How do you grip a protein surface where greasy and charged groups sit side by side? This site on a bacterial CoA-binding protein mixes valines, prolines and isoleucines with glutamates and lysines. A binder has to shield the nonpolar groups from water without burying a charge that has no partner.

The target sequence: MLDLLKEKNNLIALIGASKEPSKYGNKILLDLISKGHNVVPINPKEEEVAGLKSYPNVFELAEKPSIINFVVPPVVGLEITKEMVEENYDNFWYQPGAESIEISEFLNTKNKNFIDDKCIMVVTRLVDNY

The starting design, a helical minibinder of 63 residues: SLSPAEIRREQQRRIAALRREQQARGNVRRPEYEAAGKSRRALIPALWDLMAEYNRKIDRVMQ

Structure prediction before any mutation:
């Protein structure tokens, strides 16, 4: 999954992106934008976030995202994860607070790659400096 | 009166409790929808609504 971050044009879908400055989903979105990543906000409660069109789900995107980054509570993320696995999506990344044993056990059963122990802001900073 | 550090710790405890409550209510929503014959497609928007409700509660704690 780290190799995908080396290509800035690879699409990152941020599930739980927020326009509210105090929210983790806003911080992640702005950080990825500032680093030149191709990020799209996924939030059915927002029409636009930080000047970007927000989509209610990943299925409305013109292409499958290369990385799916979750910044929603695990109860929300689990059901979205199940839906996306049914549609054969890959490369799941759960921010601190979005992860759960139930999610990781489900993904392991489905032989899906995921990251649930790292913050994408930290990892992209390391990749950018490497 | 509480120190700034004690206030932040109390805020974090209240936020953690709200997140646990959100998780529990979401877990109850799942079998409720299944019993009513509703699909995951209907469940996911309801879980987003629940998240929005709890985000507002958390905002009030942090002010």

Every structure and outcome here comes from comparing computer predictions, and none is measured. Mutations are always in the binder, and each variant is built on, and judged against, the best design so far, called the reference.

## R19->Q/Q22->V/R40->D/M51->Y

Is R19->Q/Q22->V/R40->D/M51->Y good or bad for binding? Very bad, the prediction says. In the reference, binder R40 forms salt bridges with target E79 and E86, while binder Q22 and M51 lie against target P73. The variant has no reliable placement. An aspartate facing glutamates is a plausible culprit, but the other mutations may share the blame.

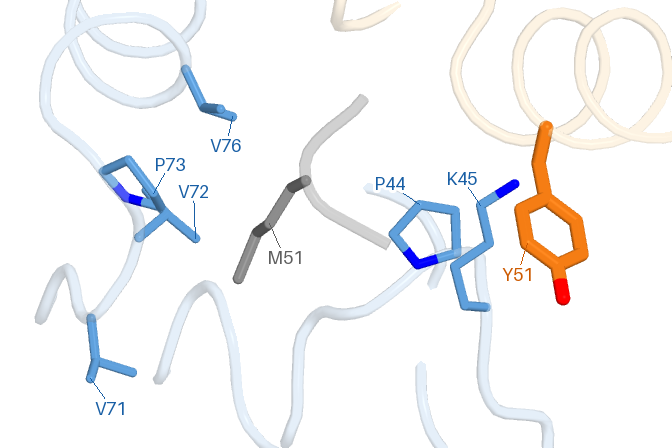
M51->Y overlaid on the reference pose near target V72, P73 and V76, with the old side chain gray, the new one orange and target residues blue. These views use one predicted model apiece and draw its polar contacts as dashes; a bond that most other predictions lack is treated as absent in the text.

## R30->K/R40->N/W48->M/D49->W

Does R30->K/R40->N/W48->M/D49->W make the binder stick better? No, predicted binding is far worse. Beforehand, both binder arginines pair with target E79, binder D49 pairs with target K45, and binder W48 nestles among target I15, P44, V72 and I80. No convincing complex emerges afterwards, perhaps because charge pairing and nonpolar packing are disturbed together.

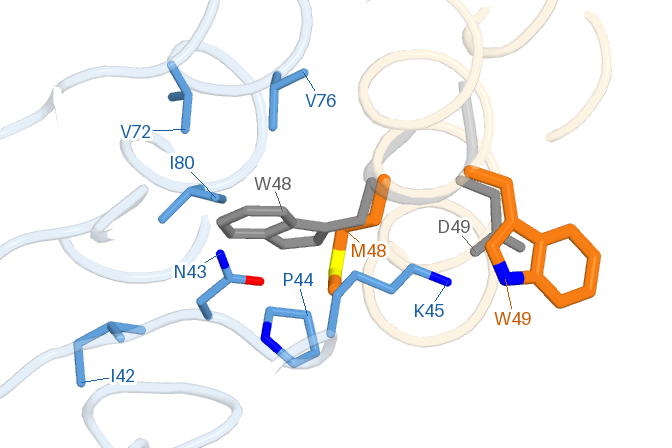
W48->M/D49->W overlaid on the reference pose, with target P44, K45, V72 and I80.

## N27->H/R40->K/L47->V/D59->E

Does N27->H/R40->K/L47->V/D59->E bind more tightly than the reference? No, it is modelled as much weaker. The reference sets binder L47 against target V75, V76 and E79, and bridges binder D59 to target K23. The variant keeps the charges at 40 and 59, yet cannot be placed with confidence, which suggests that side-chain reach and shape matter too.

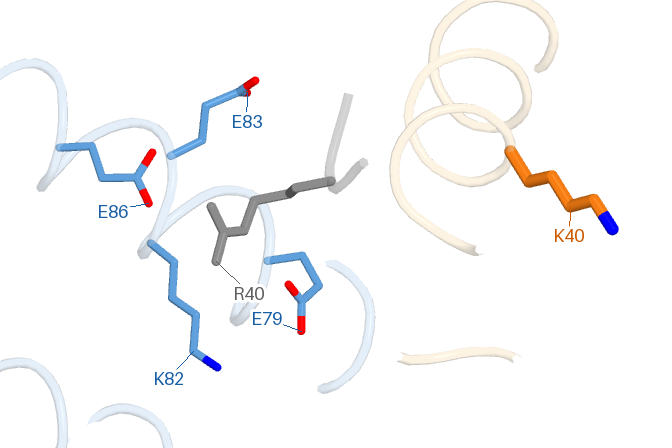
R40->K overlaid on the reference pose, with target E79, K82, E83 and E86.

## I7->R/R29->I/R30->E/N55->D

Would I7->R/R29->I/R30->E/N55->D hurt the binder's grip? Yes, it is expected to weaken it. Binder position 30 goes from a salt bridge with target E79 to a negative charge beside it, the likeliest cause. Position 55 also eases away from target K23, and binder Q23 loses its hydrogen bond to the backbone of target V75. Positions 7 and 29 make no lasting contact.

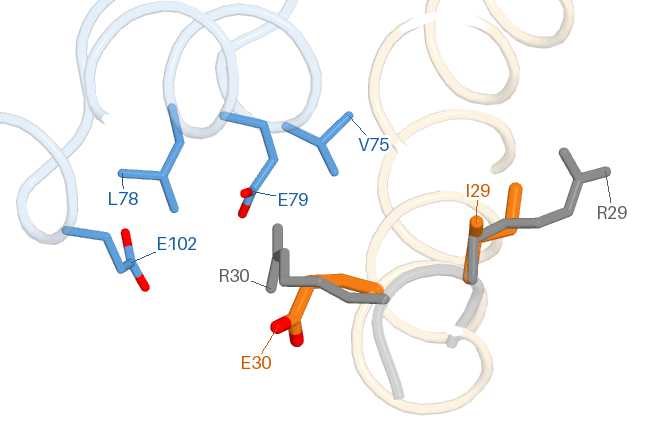
R30->E/R29->I with target V75, L78, E79 and E102.

## R40->W/W48->Y

Should we worry that R40->W/W48->Y might wreck binding? Yes, binding is predicted to fall sharply. Tryptophan cannot replace binder R40's salt bridges, and tyrosine offers a smaller, more polar ring to the hollow around target V72 and I80. With no dependable pose, the two effects cannot be separated.

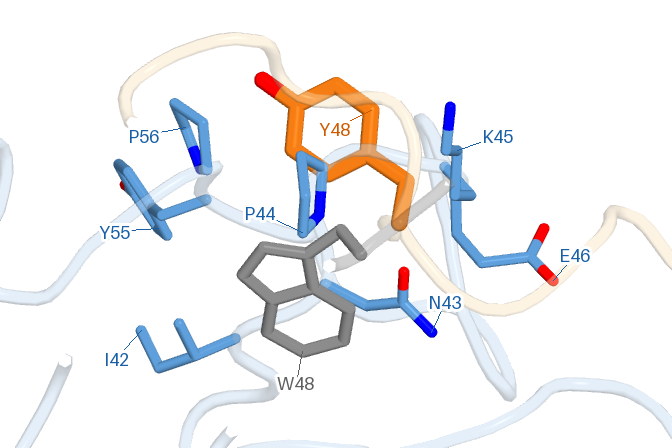
W48->Y overlaid on the reference pose, with target I42, N43, P44 and K45.

## M51->N

Is M51->N a stronger or weaker binder than the reference? Stronger, by prediction, and it becomes the new reference. The methionine on the binder's second helix rests on target V72 and P73, whereas asparagine meets P73 and V76. Binder W48 trades target G16 for V76, and binder R19 and A52 reach target P73 and K45, respectively. This lone mutation earns the credit, possibly because a shorter side chain lets its neighbours settle closer.

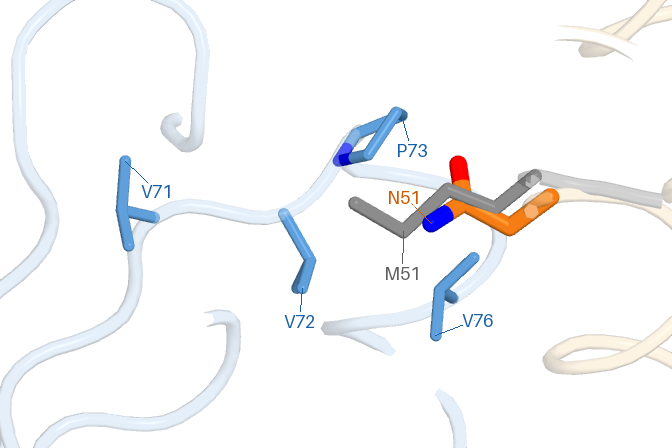
M51->N with target V71, V72, P73 and V76.

## Q23->Y/G26->I

Is Q23->Y/G26->I good or bad for binding? Bad, by a wide computed margin. Both new side chains press on target V75, and the tyrosine also reaches P73. However, binder R19 and Q22 lose target P73, and binder W48 loses target V76. Added bulk on the first helix may unseat existing packing, at a cost that new salt bridges from binder R41 do not repay.

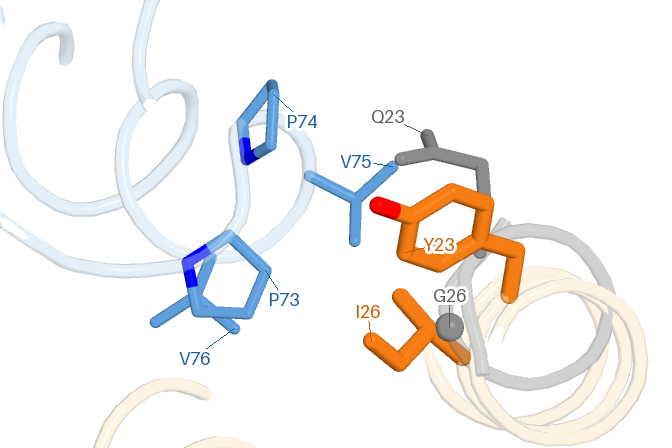
Q23->Y/G26->I with target P73, P74, V75 and V76.

## I44->D/L47->V

Does I44->D/L47->V help the binder stick? No, it makes predicted binding much worse. In the reference, binder I44 lies against target E79, I80 and E83, and binder L47 against target V76 and E79. The variant finds no trustworthy position. Aspartate would put a negative charge between glutamates, and valine would shorten the neighbouring nonpolar contact.

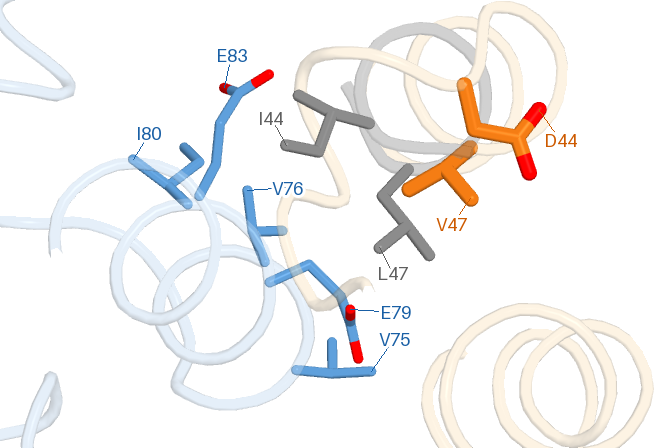
I44->D/L47->V overlaid on the reference pose, with target V76, E79, I80 and E83.

## G26->S/R30->E/R41->L/D49->T

Does G26->S/R30->E/R41->L/D49->T bind more tightly? No, modelled binding is far weaker. The binder shifts, with its S26 meeting target V75 and its L41 meeting target F59 and E83. Binder E30 pairs with target K82 but sits near the like-charged E79, and position 49 loses its bridge to target K45. The new contacts appear to be a poor trade for the old.

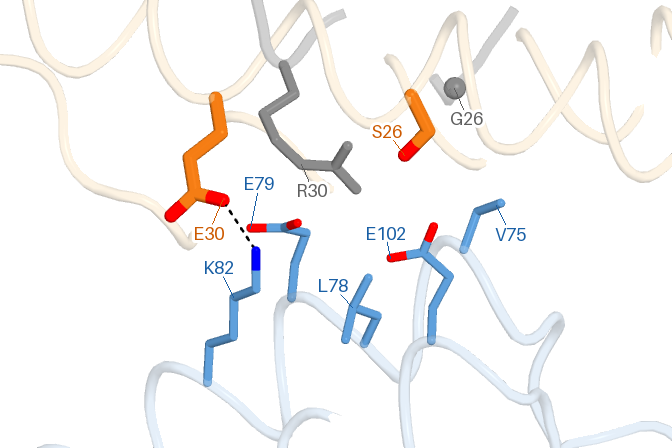
R30->E/G26->S with target V75, E79, K82 and E102.

## N27->I

Would N27->I loosen the binder's grip? Yes, it is predicted to. Asparagine and isoleucine both only graze target V75, so the contacts do not explain the loss.

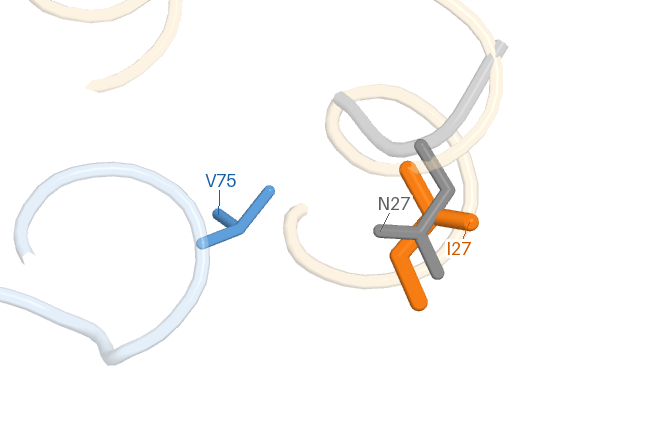
N27->I with target V75.

## D49->A/D59->T

Is D49->A/D59->T cause for concern? Yes, computed binding drops steeply. The binder's salt bridges to target K45 and K23 both disappear: A49 has no stable partner, and T59 merely brushes target K23. Binder W48 also loses target N43. These charge pairs seem valuable, though their separate shares are unknown.

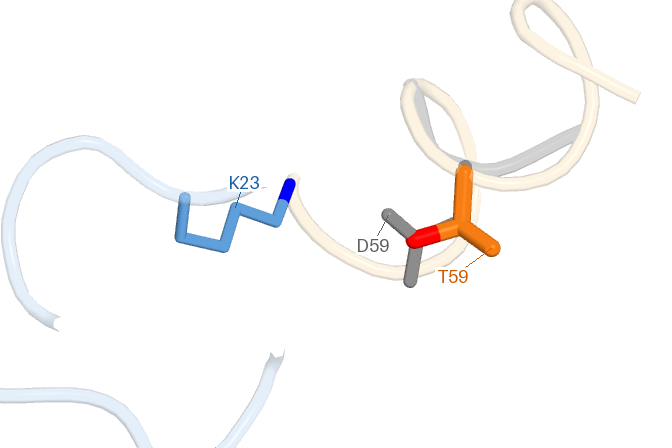
D59->T with target K23.

## G26->V/N51->F

Is G26->V/N51->F stronger or weaker than the reference? Much weaker, according to the prediction. Binder V26 gains contact with target V75, while F51 moves from target V76 back to V72, keeping P73 as methionine did. Binder R19 and Q22 again lose target P73. Bulk at either mutated position could be propping the first helix away.

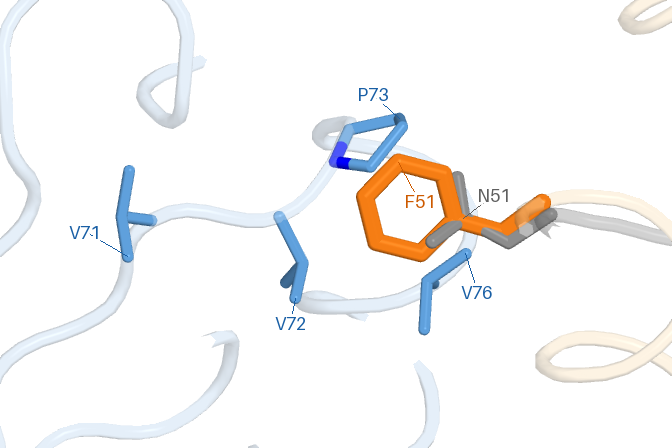
N51->F with target V71, V72, P73 and V76.

## I7->R/P45->R

Good or bad for binding: I7->R/P45->R? Good, in the prediction, and both mutations join M51->N in the reference. Neither position holds a steady contact with the target before or after, so the contacts give no explanation. Removing a proline might steady the second helix, and extra positive charge might suit the target's glutamates, but both ideas are conjecture.

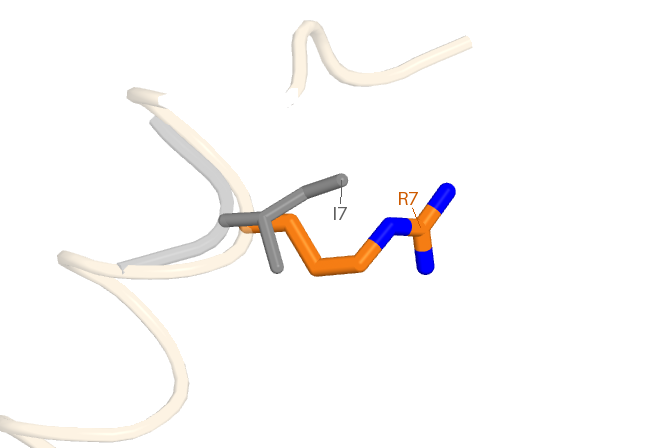
I7->R, with no target residue close enough to draw.

## R30->F/A52->W

Does R30->F/A52->W make the binder stick better? No, it is expected to bind far worse. Binder F30 still touches target E79 but cannot form a salt bridge, while binder W52 leans on target K45, which alanine only skimmed. Binder D59 also ends up near the like-charged target E20. The lost bridge is a reasonable suspect, although the bulky tryptophan may contribute.

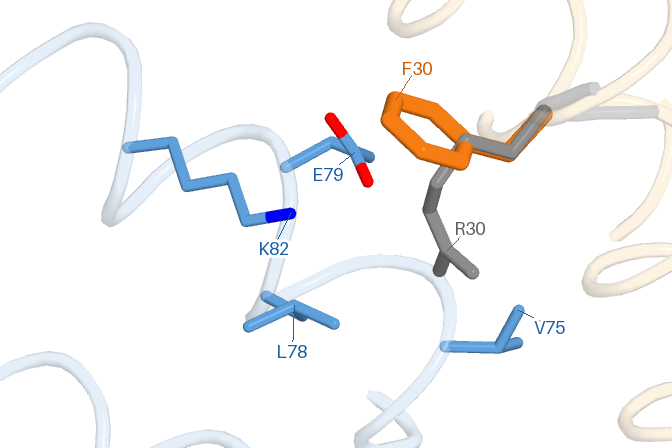
R30->F with target V75, L78, E79 and K82.

## I15->T/N55->D

Does I15->T/N55->D bind more tightly than the reference? No, predicted binding is essentially unchanged, and neither mutation is kept. Binder position 15 has no regular target contact. Position 55 only brushes target K23 with either side chain, so the added negative charge yields no salt bridge.

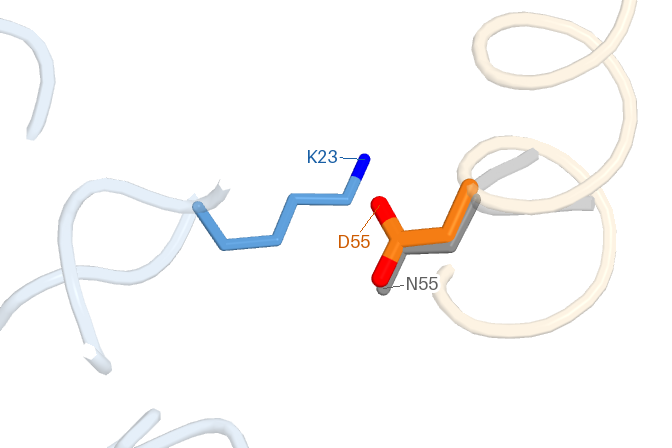
N55->D with target K23.

## R14->Q/R29->I/P31->A/N55->D

Would R14->Q/R29->I/P31->A/N55->D hurt the binder's grip? No, it is predicted to improve it, and this variant becomes the reference. The contacts do not show why. Binder positions 14, 29 and 31 have no steady partner, and 55 still just grazes target K23. Binder Q23 even loses its hydrogen bond to the target backbone, and binder E34 approaches target E79. Replacing another helical proline may help, but no variant tests that alone.

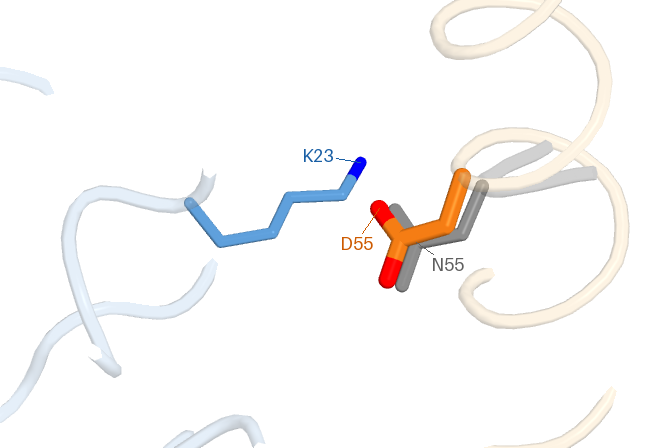
N55->D beside target K23.

## R30->P/I44->W

Should we worry about what R30->P/I44->W does to binding? Yes, binding is predicted to become far worse, so the reference stays. In the reference, binder R30 forms a salt bridge with target E79, and binder I44 fits against target E79, I80 and E83. The variant has no credible position on the target. Proline removes the positive charge and may bend the first helix, while tryptophan may be too large for the space isoleucine fills. Either could account for the loss.

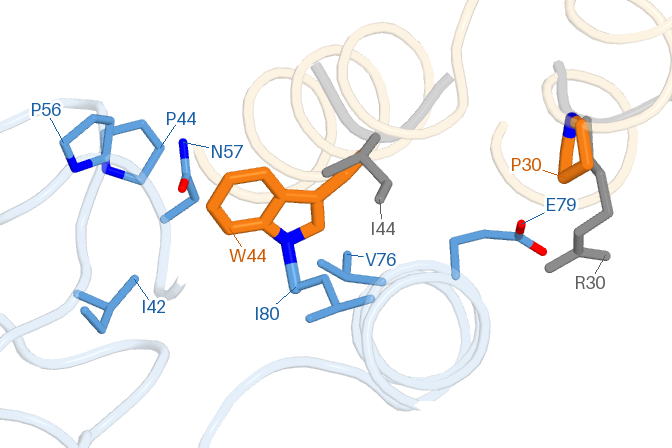
I44->W/R30->P overlaid on the reference pose, with target V76, E79 and I80.

## What this target wants

The best design overall carries I7->R/R14->Q/R29->I/P31->A/P45->R/M51->N/N55->D. Its interface is modelled with confidence, and it is predicted to bind far better than the start.

Its sequence: SLSPAERRREQQRQIAALRREQQARGNVIRAEYEAAGKSRRALIRALWDLNAEYDRKIDRVMQ

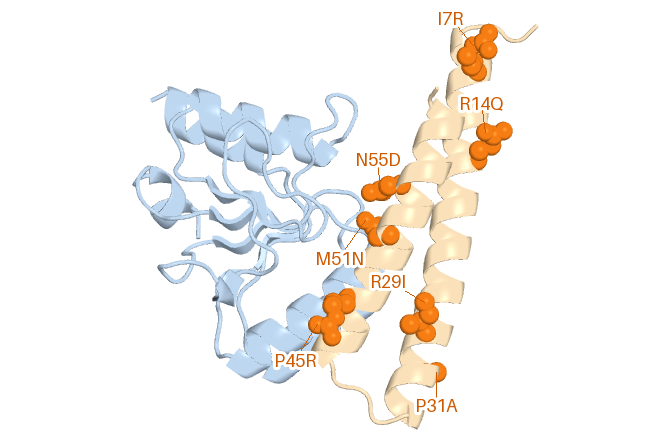
The final complex, with the target pale blue, the binder pale orange and side chains that differ from the start as orange spheres.

The predictions favor a nonpolar centre on the binder's second helix. I44 and L47 cover the target helix from V75 to E83, and the large ring of binder W48 fits among target I15, P44, V72, V76 and I80. Beside them, compact asparagine is preferred to methionine at binder position 51, while binder R19, Q22 and Q23 rest along target P73 and V75.

Around that centre, they favor complementary charges: binder R30 for target E79, binder R40 for target E79 and E86, and binder D49 and D59 for target K45 and K23. Binder R41 adds a bridge to target E83. Most of these positions change only in combination, so their individual importance is inferred.

The predictions argue against removing those charge pairs, putting acids at binder positions 30, 40 or 44, shrinking 47 or 48, or adding bulk at 23, 26, 44 or 51. Away from the interface there is more freedom, and the favored designs replace helical prolines while leaving the nonpolar centre and its salt bridges intact.